# Side-chain replacements in a minibinder against TsaE

A helical lysine stands out at this site on the tRNA threonylcarbamoyladenosine biosynthesis protein TsaE, from unclassified Candidatus Peregrinibacteria. Beside it, leucines and glutamines lead toward a strand rich in aliphatic side chains. The binder is a helical minibinder of 80 residues. All structures and binding outcomes here are computed, and none has been tested by experiment.

Target sequence: MPILISHCTQQTFELGKQLGLKLKPGNLVCLYGDLGAGKTVLTQGIAAGLGIDPQKIKSPTFVFARDYPLKKGRFYHLDLYRIEGKVSWQGLGLEEILGNPENICVIEWADRIQDDLPKKRIEVRIEGRGEGKRKIVIK

Starting binder: SEEEKREIRAIADKLVEKLRKAPSPALFPILFLRFIFELQDKGLDVDGYFVEILEYIMEQAKDNPDIYNEFKEVYDEALQ

The predicted pose of the binder on its target:
């Protein structure tokens, strides 16, 4: 139940960067929170911690997924916002993406396929608190 | 365990020292996250002692309003 308070967008980015610096090949990060809670800003921070230009991070909401090269493997940014109900991800190739030990994956709206997600994952919940503040819980 | 609590408090003392020396309160959430990661890396029960950790930090920093108020805010969220 570790809780963090971000007081502004820049702190949300910097917290994401600290998480990105700790990530290792094979890690999966699942982001939860309402629309506009700051999930993409956090993902931009994570990307910066991985050595990816954060300005290249675009929301993949309408295209489902975007990927970016790492020195080894790839960074995948998935957004499941448009998926409703349970969805089989075997037919979409997600098993190969999430099963590759060289990939690092971030999934926004991960609750849309919670039952199919790997048990070994990092869960991050981000909730707005008004005035630019965010409550952030990392499990 | 009392041994685990003593180890957590020793690391929290180092956090408070870093917070006092920080050039800006804007760094406090970042320093706190790194402290949480250190406890987790050492296998310490951050979840089980989280409220006690916050109470300890607040007591050690009660003379410093910037630090105290930051961790009071986290503490209030943890009690909801």

In the starting model, binder helix 2 lies against the target helix running from Gln11 to Lys22 and reaches the strand at Leu4. Binder helices 3 and 4 meet the target's N-terminal residues, and helix 4 also reaches its Arg129, Lys133 and Lys135. Each variant carries one replacement in the template, meaning the best design so far, and is compared with it.

## Tryptophan in place of Leu33

For binding to the target, tryptophan in place of the binder's Leu33 is predicted to be very harmful. In the template, this helix 2 leucine nestles against target Leu4, Leu15 and Ile138, a hydrophobic patch where helix and strands meet. The variant yields no reliable arrangement of the complex. The large, rigid indole probably cannot fit a space that suits leucine, and the replacement is dropped.

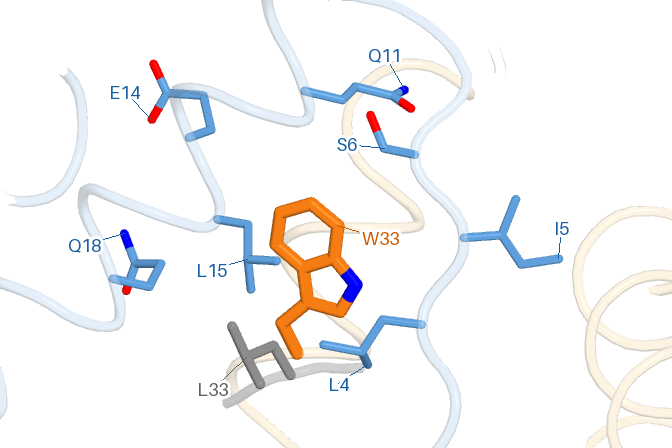
Tryptophan (orange) in place of binder Leu33 (gray), with target residues in blue, including Leu4, Gln11, Leu15 and Gln18. These views use one predicted model apiece and draw its polar contacts as dashes; only those that persist from model to model count as bonds in the text.

## Isoleucine in place of Val46

Isoleucine in place of the binder's Val46 makes no appreciable difference to predicted binding. The valine, in helix 3, only grazes target Pro2. Isoleucine, one carbon larger, rests against that ring, and binder Ile36 also gains contact with target Leu4. The added nonpolar contact appears too minor to matter, and the template keeps valine.

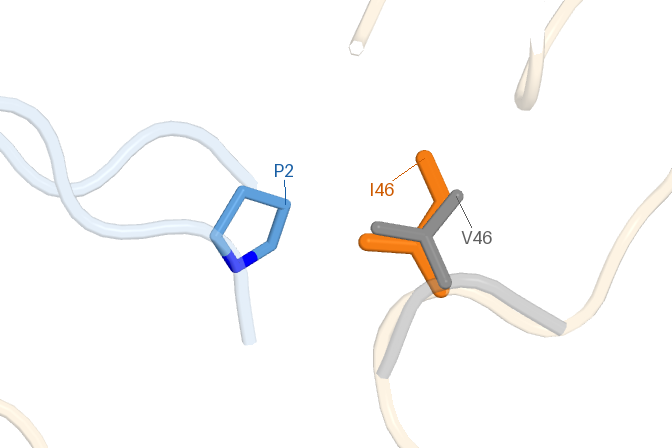
Isoleucine in place of binder Val46, beside target Pro2.

## Leucine in place of Phe37

With leucine in place of Phe37, the binder likely ranks below the template in affinity. The phenylalanine, in helix 2, spans target Gln18, Leu19 and Lys22. Leucine holds on to Leu19 and Lys22 but loses Gln18, while binder Ile36 picks up target Leu4. The broad aromatic ring seems to cover this stretch of helix better than a smaller aliphatic group, so phenylalanine stays.

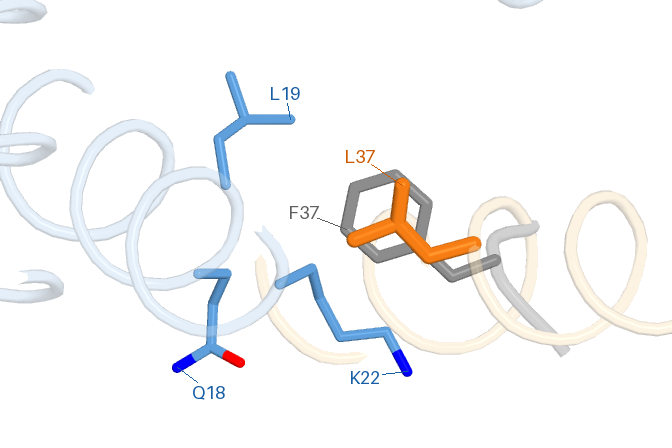
Leucine in place of binder Phe37, with target Gln18, Leu19 and Lys22.

## Aspartate in place of Glu73

Aspartate in place of the binder's Glu73 is predicted to be inconsequential for binding. The glutamate, in helix 4, lies against target Ile5 and forms a salt bridge with target Lys133. The shorter aspartate preserves the bridge and gives up Ile5, which binder Val74 now touches. The retained charge pair and the neighbor's new contact may offset the lost length. The template is unchanged.

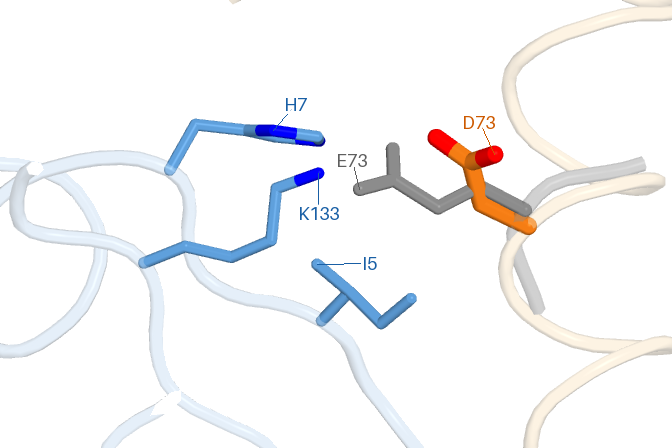
Aspartate in place of binder Glu73, with target Ile5, His7 and Lys133.

## Histidine in place of Leu33

For histidine in place of the binder's Leu33, the computed verdict is far worse binding. Leucine's contacts with target Leu4, Leu15 and Ile138 give way to a complex that cannot be modelled with confidence. Histidine is much smaller than tryptophan, so bulk alone is unlikely to explain both results. The patch probably favors a branched, wholly nonpolar group over a flat ring containing nitrogen. Leucine is retained.

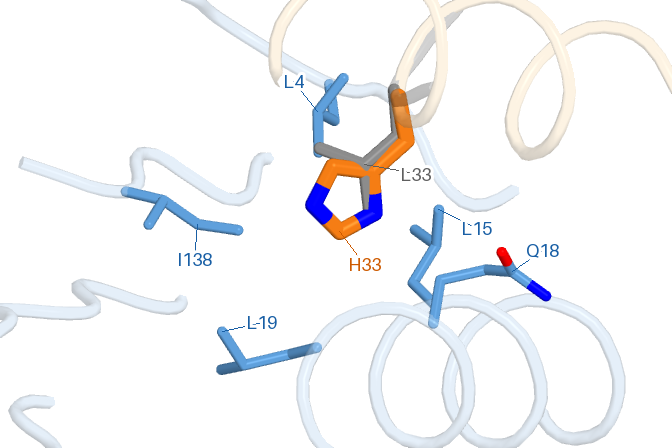
Histidine in place of binder Leu33, among target Leu4, Leu15, Gln18, Leu19 and Ile138.

## Tyrosine in place of Glu73

With tyrosine in place of Glu73, the binder is expected to bind about as well as the template. The salt bridge to target Lys133 disappears, but the ring lies against both that lysine and target Ile5. Together with the aspartate variant, this suggests that the position requires neither a negative charge nor a particular length. Glutamate remains.

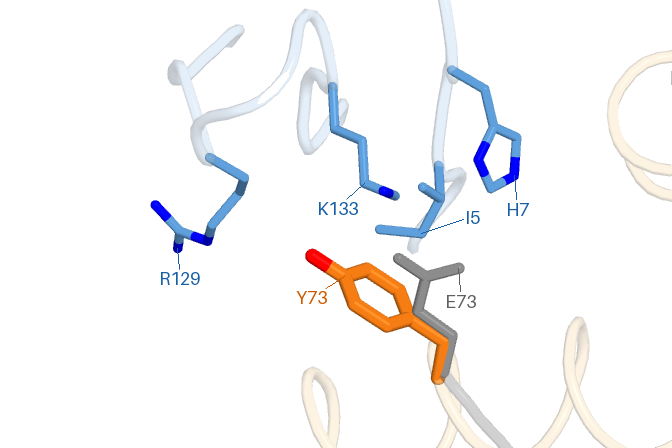
Tyrosine in place of binder Glu73, near target Ile5, His7, Arg129 and Lys133.

## Glutamine in place of Asp41

Glutamine in place of the binder's Asp41 is severely harmful to predicted binding. The aspartate, in helix 2, forms a salt bridge with target Lys22, the same lysine that binder Phe37 leans against. With the neutral amide, the binder finds no convincing placement on the target. Loss of the charge pair is the likely cause, although glutamine is also longer and the two effects are not separated. The replacement is discarded.

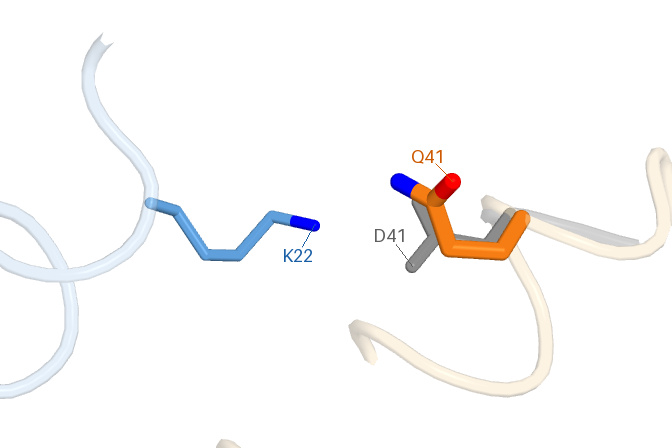
Glutamine in place of binder Asp41, beside target Lys22, with the variant superimposed on the earlier design's pose.

## Histidine in place of Tyr56

Histidine in place of the binder's Tyr56 leaves computed binding about level. Neither ring at this helix 3 position makes a lasting contact with the target, which fits the neutral result. The template keeps tyrosine.

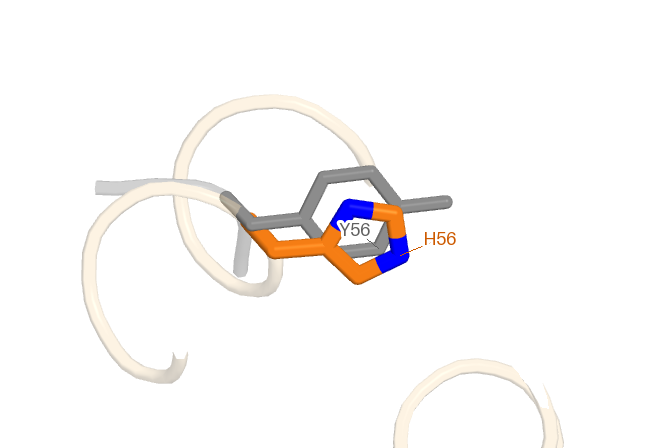
Histidine in place of binder Tyr56, with no target residue close enough to be drawn.

## Methionine in place of Leu79

With methionine in place of Leu79, the binder likely ranks alongside the template in affinity. The position lies near the end of helix 4, and neither hydrophobic side chain consistently reaches the target. Elsewhere, binder Arg34 gains a hydrogen bond to target Gln18, without evident benefit. The replacement is not carried forward.

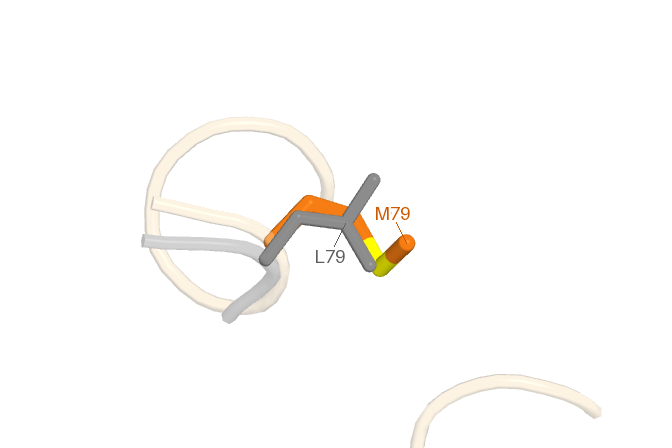
Methionine in place of binder Leu79, with no target residue within drawing range.

## Aspartate in place of Ala26

For binding to the target, aspartate in place of the binder's Ala26 is predicted to be beneficial. Both residues form a backbone hydrogen bond to target Gln11, so the contacts do not explain the gain. The position is near the start of helix 2, where a negative charge generally complements the helix dipole, and the aspartate may steady the segment facing Gln11. This variant becomes the template.

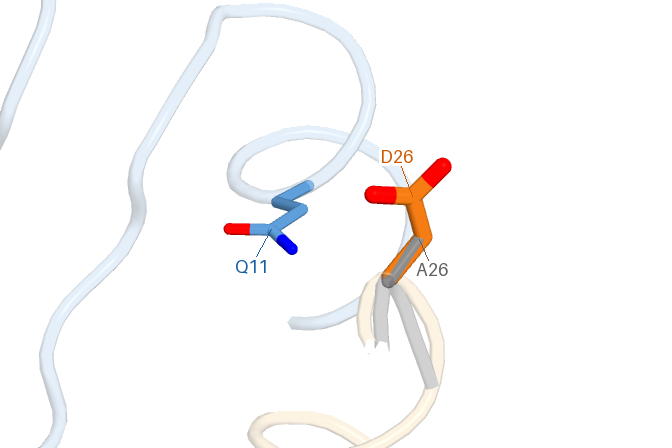
Aspartate in place of binder Ala26, beside target Gln11.

## Tyrosine in place of Arg20

Tyrosine in place of the binder's Arg20 gives worse predicted binding than the new template. Neither side chain at this helix 1 position holds a contact with the target, so the interface offers no direct explanation. An effect on the binder's own fold or overall charge is possible. Arginine is retained.

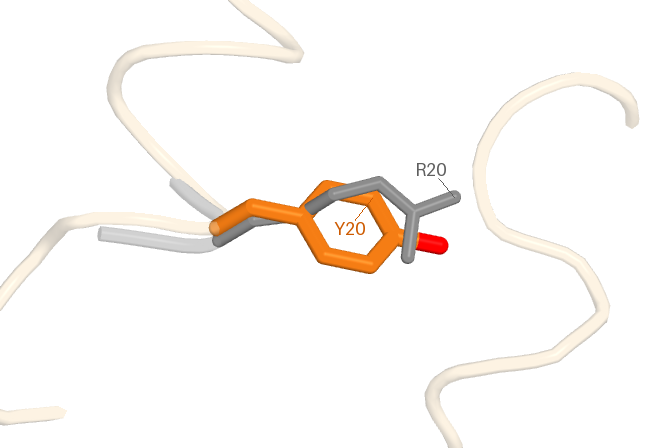
Tyrosine in place of binder Arg20, with no target residue near enough to appear.

## Glutamine in place of Pro25

With glutamine in place of Pro25, the binder's expected affinity matches that of the template. At the start of helix 2, proline merely brushes target Gln11, and glutamine does the same. This fringe position appears to tolerate either a rigid ring or a flexible amide. Proline stays.

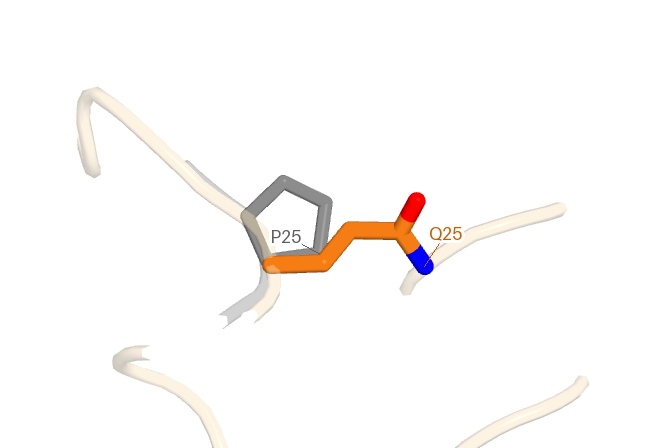
Glutamine in place of binder Pro25, with no target residue close enough to be shown.

## Tryptophan in place of Pro29

Tryptophan in place of the binder's Pro29 is predicted to be highly damaging to binding. The compact proline, in helix 2, sits against target Gln11. In the variant, the binder docks differently, and the tryptophan meets target Phe64 and Arg82, outside the original site. The close approach to the target helix probably leaves no room for an indole. The replacement is dropped.

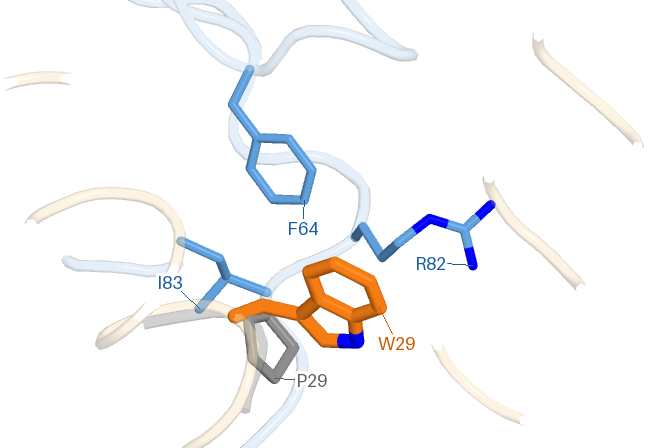
Tryptophan in place of binder Pro29, near target Phe64, Arg82 and Ile83, with the old binder superimposed on the new pose.

## Glutamine in place of Arg34

For glutamine in place of the binder's Arg34, the computed verdict is better binding. The arginine, in helix 2, rests against target Gln18. Glutamine keeps that contact and adds a hydrogen bond, as suits two amides that can each donate and accept. The bond may not be the whole explanation, since arginine also bonds to Gln18 in the Met79 variant without a gain. Removing a positive charge near target Lys22 could contribute. This variant becomes the template and carries both Asp26 and Gln34.

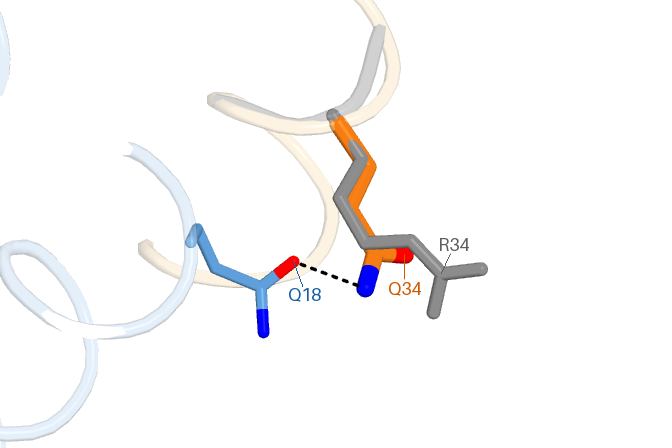
Glutamine in place of binder Arg34, beside target Gln18.

## Asparagine in place of Phe37

With asparagine in place of Phe37, the binder likely ranks far below the template in affinity. The small polar side chain touches target Lys22 but loses the ring's contacts with Gln18 and Leu19. Leucine at this position still reaches Leu19 and costs less relative to its own template. Both results suggest that size and hydrophobicity matter here, and phenylalanine is kept.

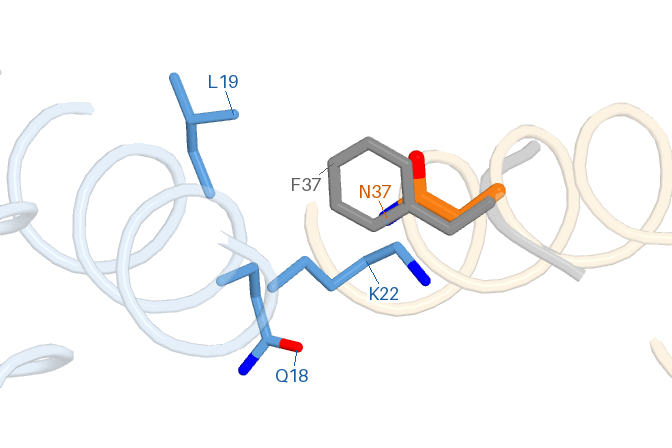
Asparagine in place of binder Phe37, with target Gln18, Leu19 and Lys22.

## Tyrosine in place of Phe28

For binding to the target, tyrosine in place of the binder's Phe28 is predicted to be inconsequential. Although the position belongs to helix 2, neither ring engages the target persistently, and the added hydroxyl finds no steady partner there. The template is unchanged.

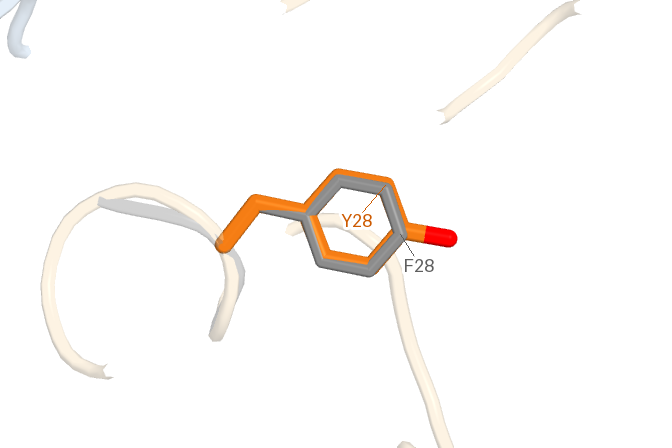
Tyrosine in place of binder Phe28, with no target residue near enough to be drawn.

## The final design and the needs of the site

The best design carries aspartate in place of Ala26 and glutamine in place of Arg34. Its interface is modelled with confidence, and its predicted binding is far better than that of the starting binder.

Final binder: SEEEKREIRAIADKLVEKLRKAPSPDLFPILFLQFIFELQDKGLDVDGYFVEILEYIMEQAKDNPDIYNEFKEVYDEALQ

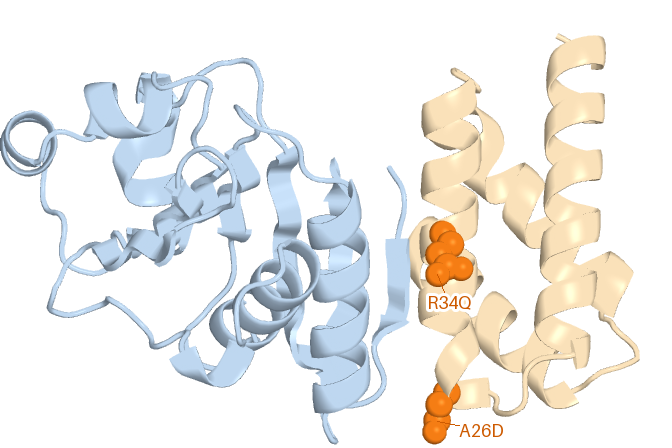
The final complex, with the target in pale blue, the binder in pale orange and the side chains that differ from the start as orange spheres.

The predictions favor an interface carried by binder helix 2. They call for a compact residue at position 29 against target Gln11, leucine at 33 against target Leu4 and Leu15, and a broad hydrophobic ring at 37 across target Gln18, Leu19 and Lys22. Among polar residues, they favor aspartate at 41 to pair with Lys22, glutamine at 34 to bond with Gln18, and aspartate at 26 near the start of the helix.

Binder Phe50 and Val74 cover target Ile3, and binder Glu77 pairs with target Arg129 and Lys135, although these positions are not varied here. Binder positions 25, 28, 46, 56, 73 and 79 tolerate the replacements tried. The predictions weigh against tryptophan at 29 or 33, histidine at 33, smaller or polar side chains at 37, and a neutral amide at 41. They also disfavor tyrosine at 20, even though that position makes no steady contact with the target.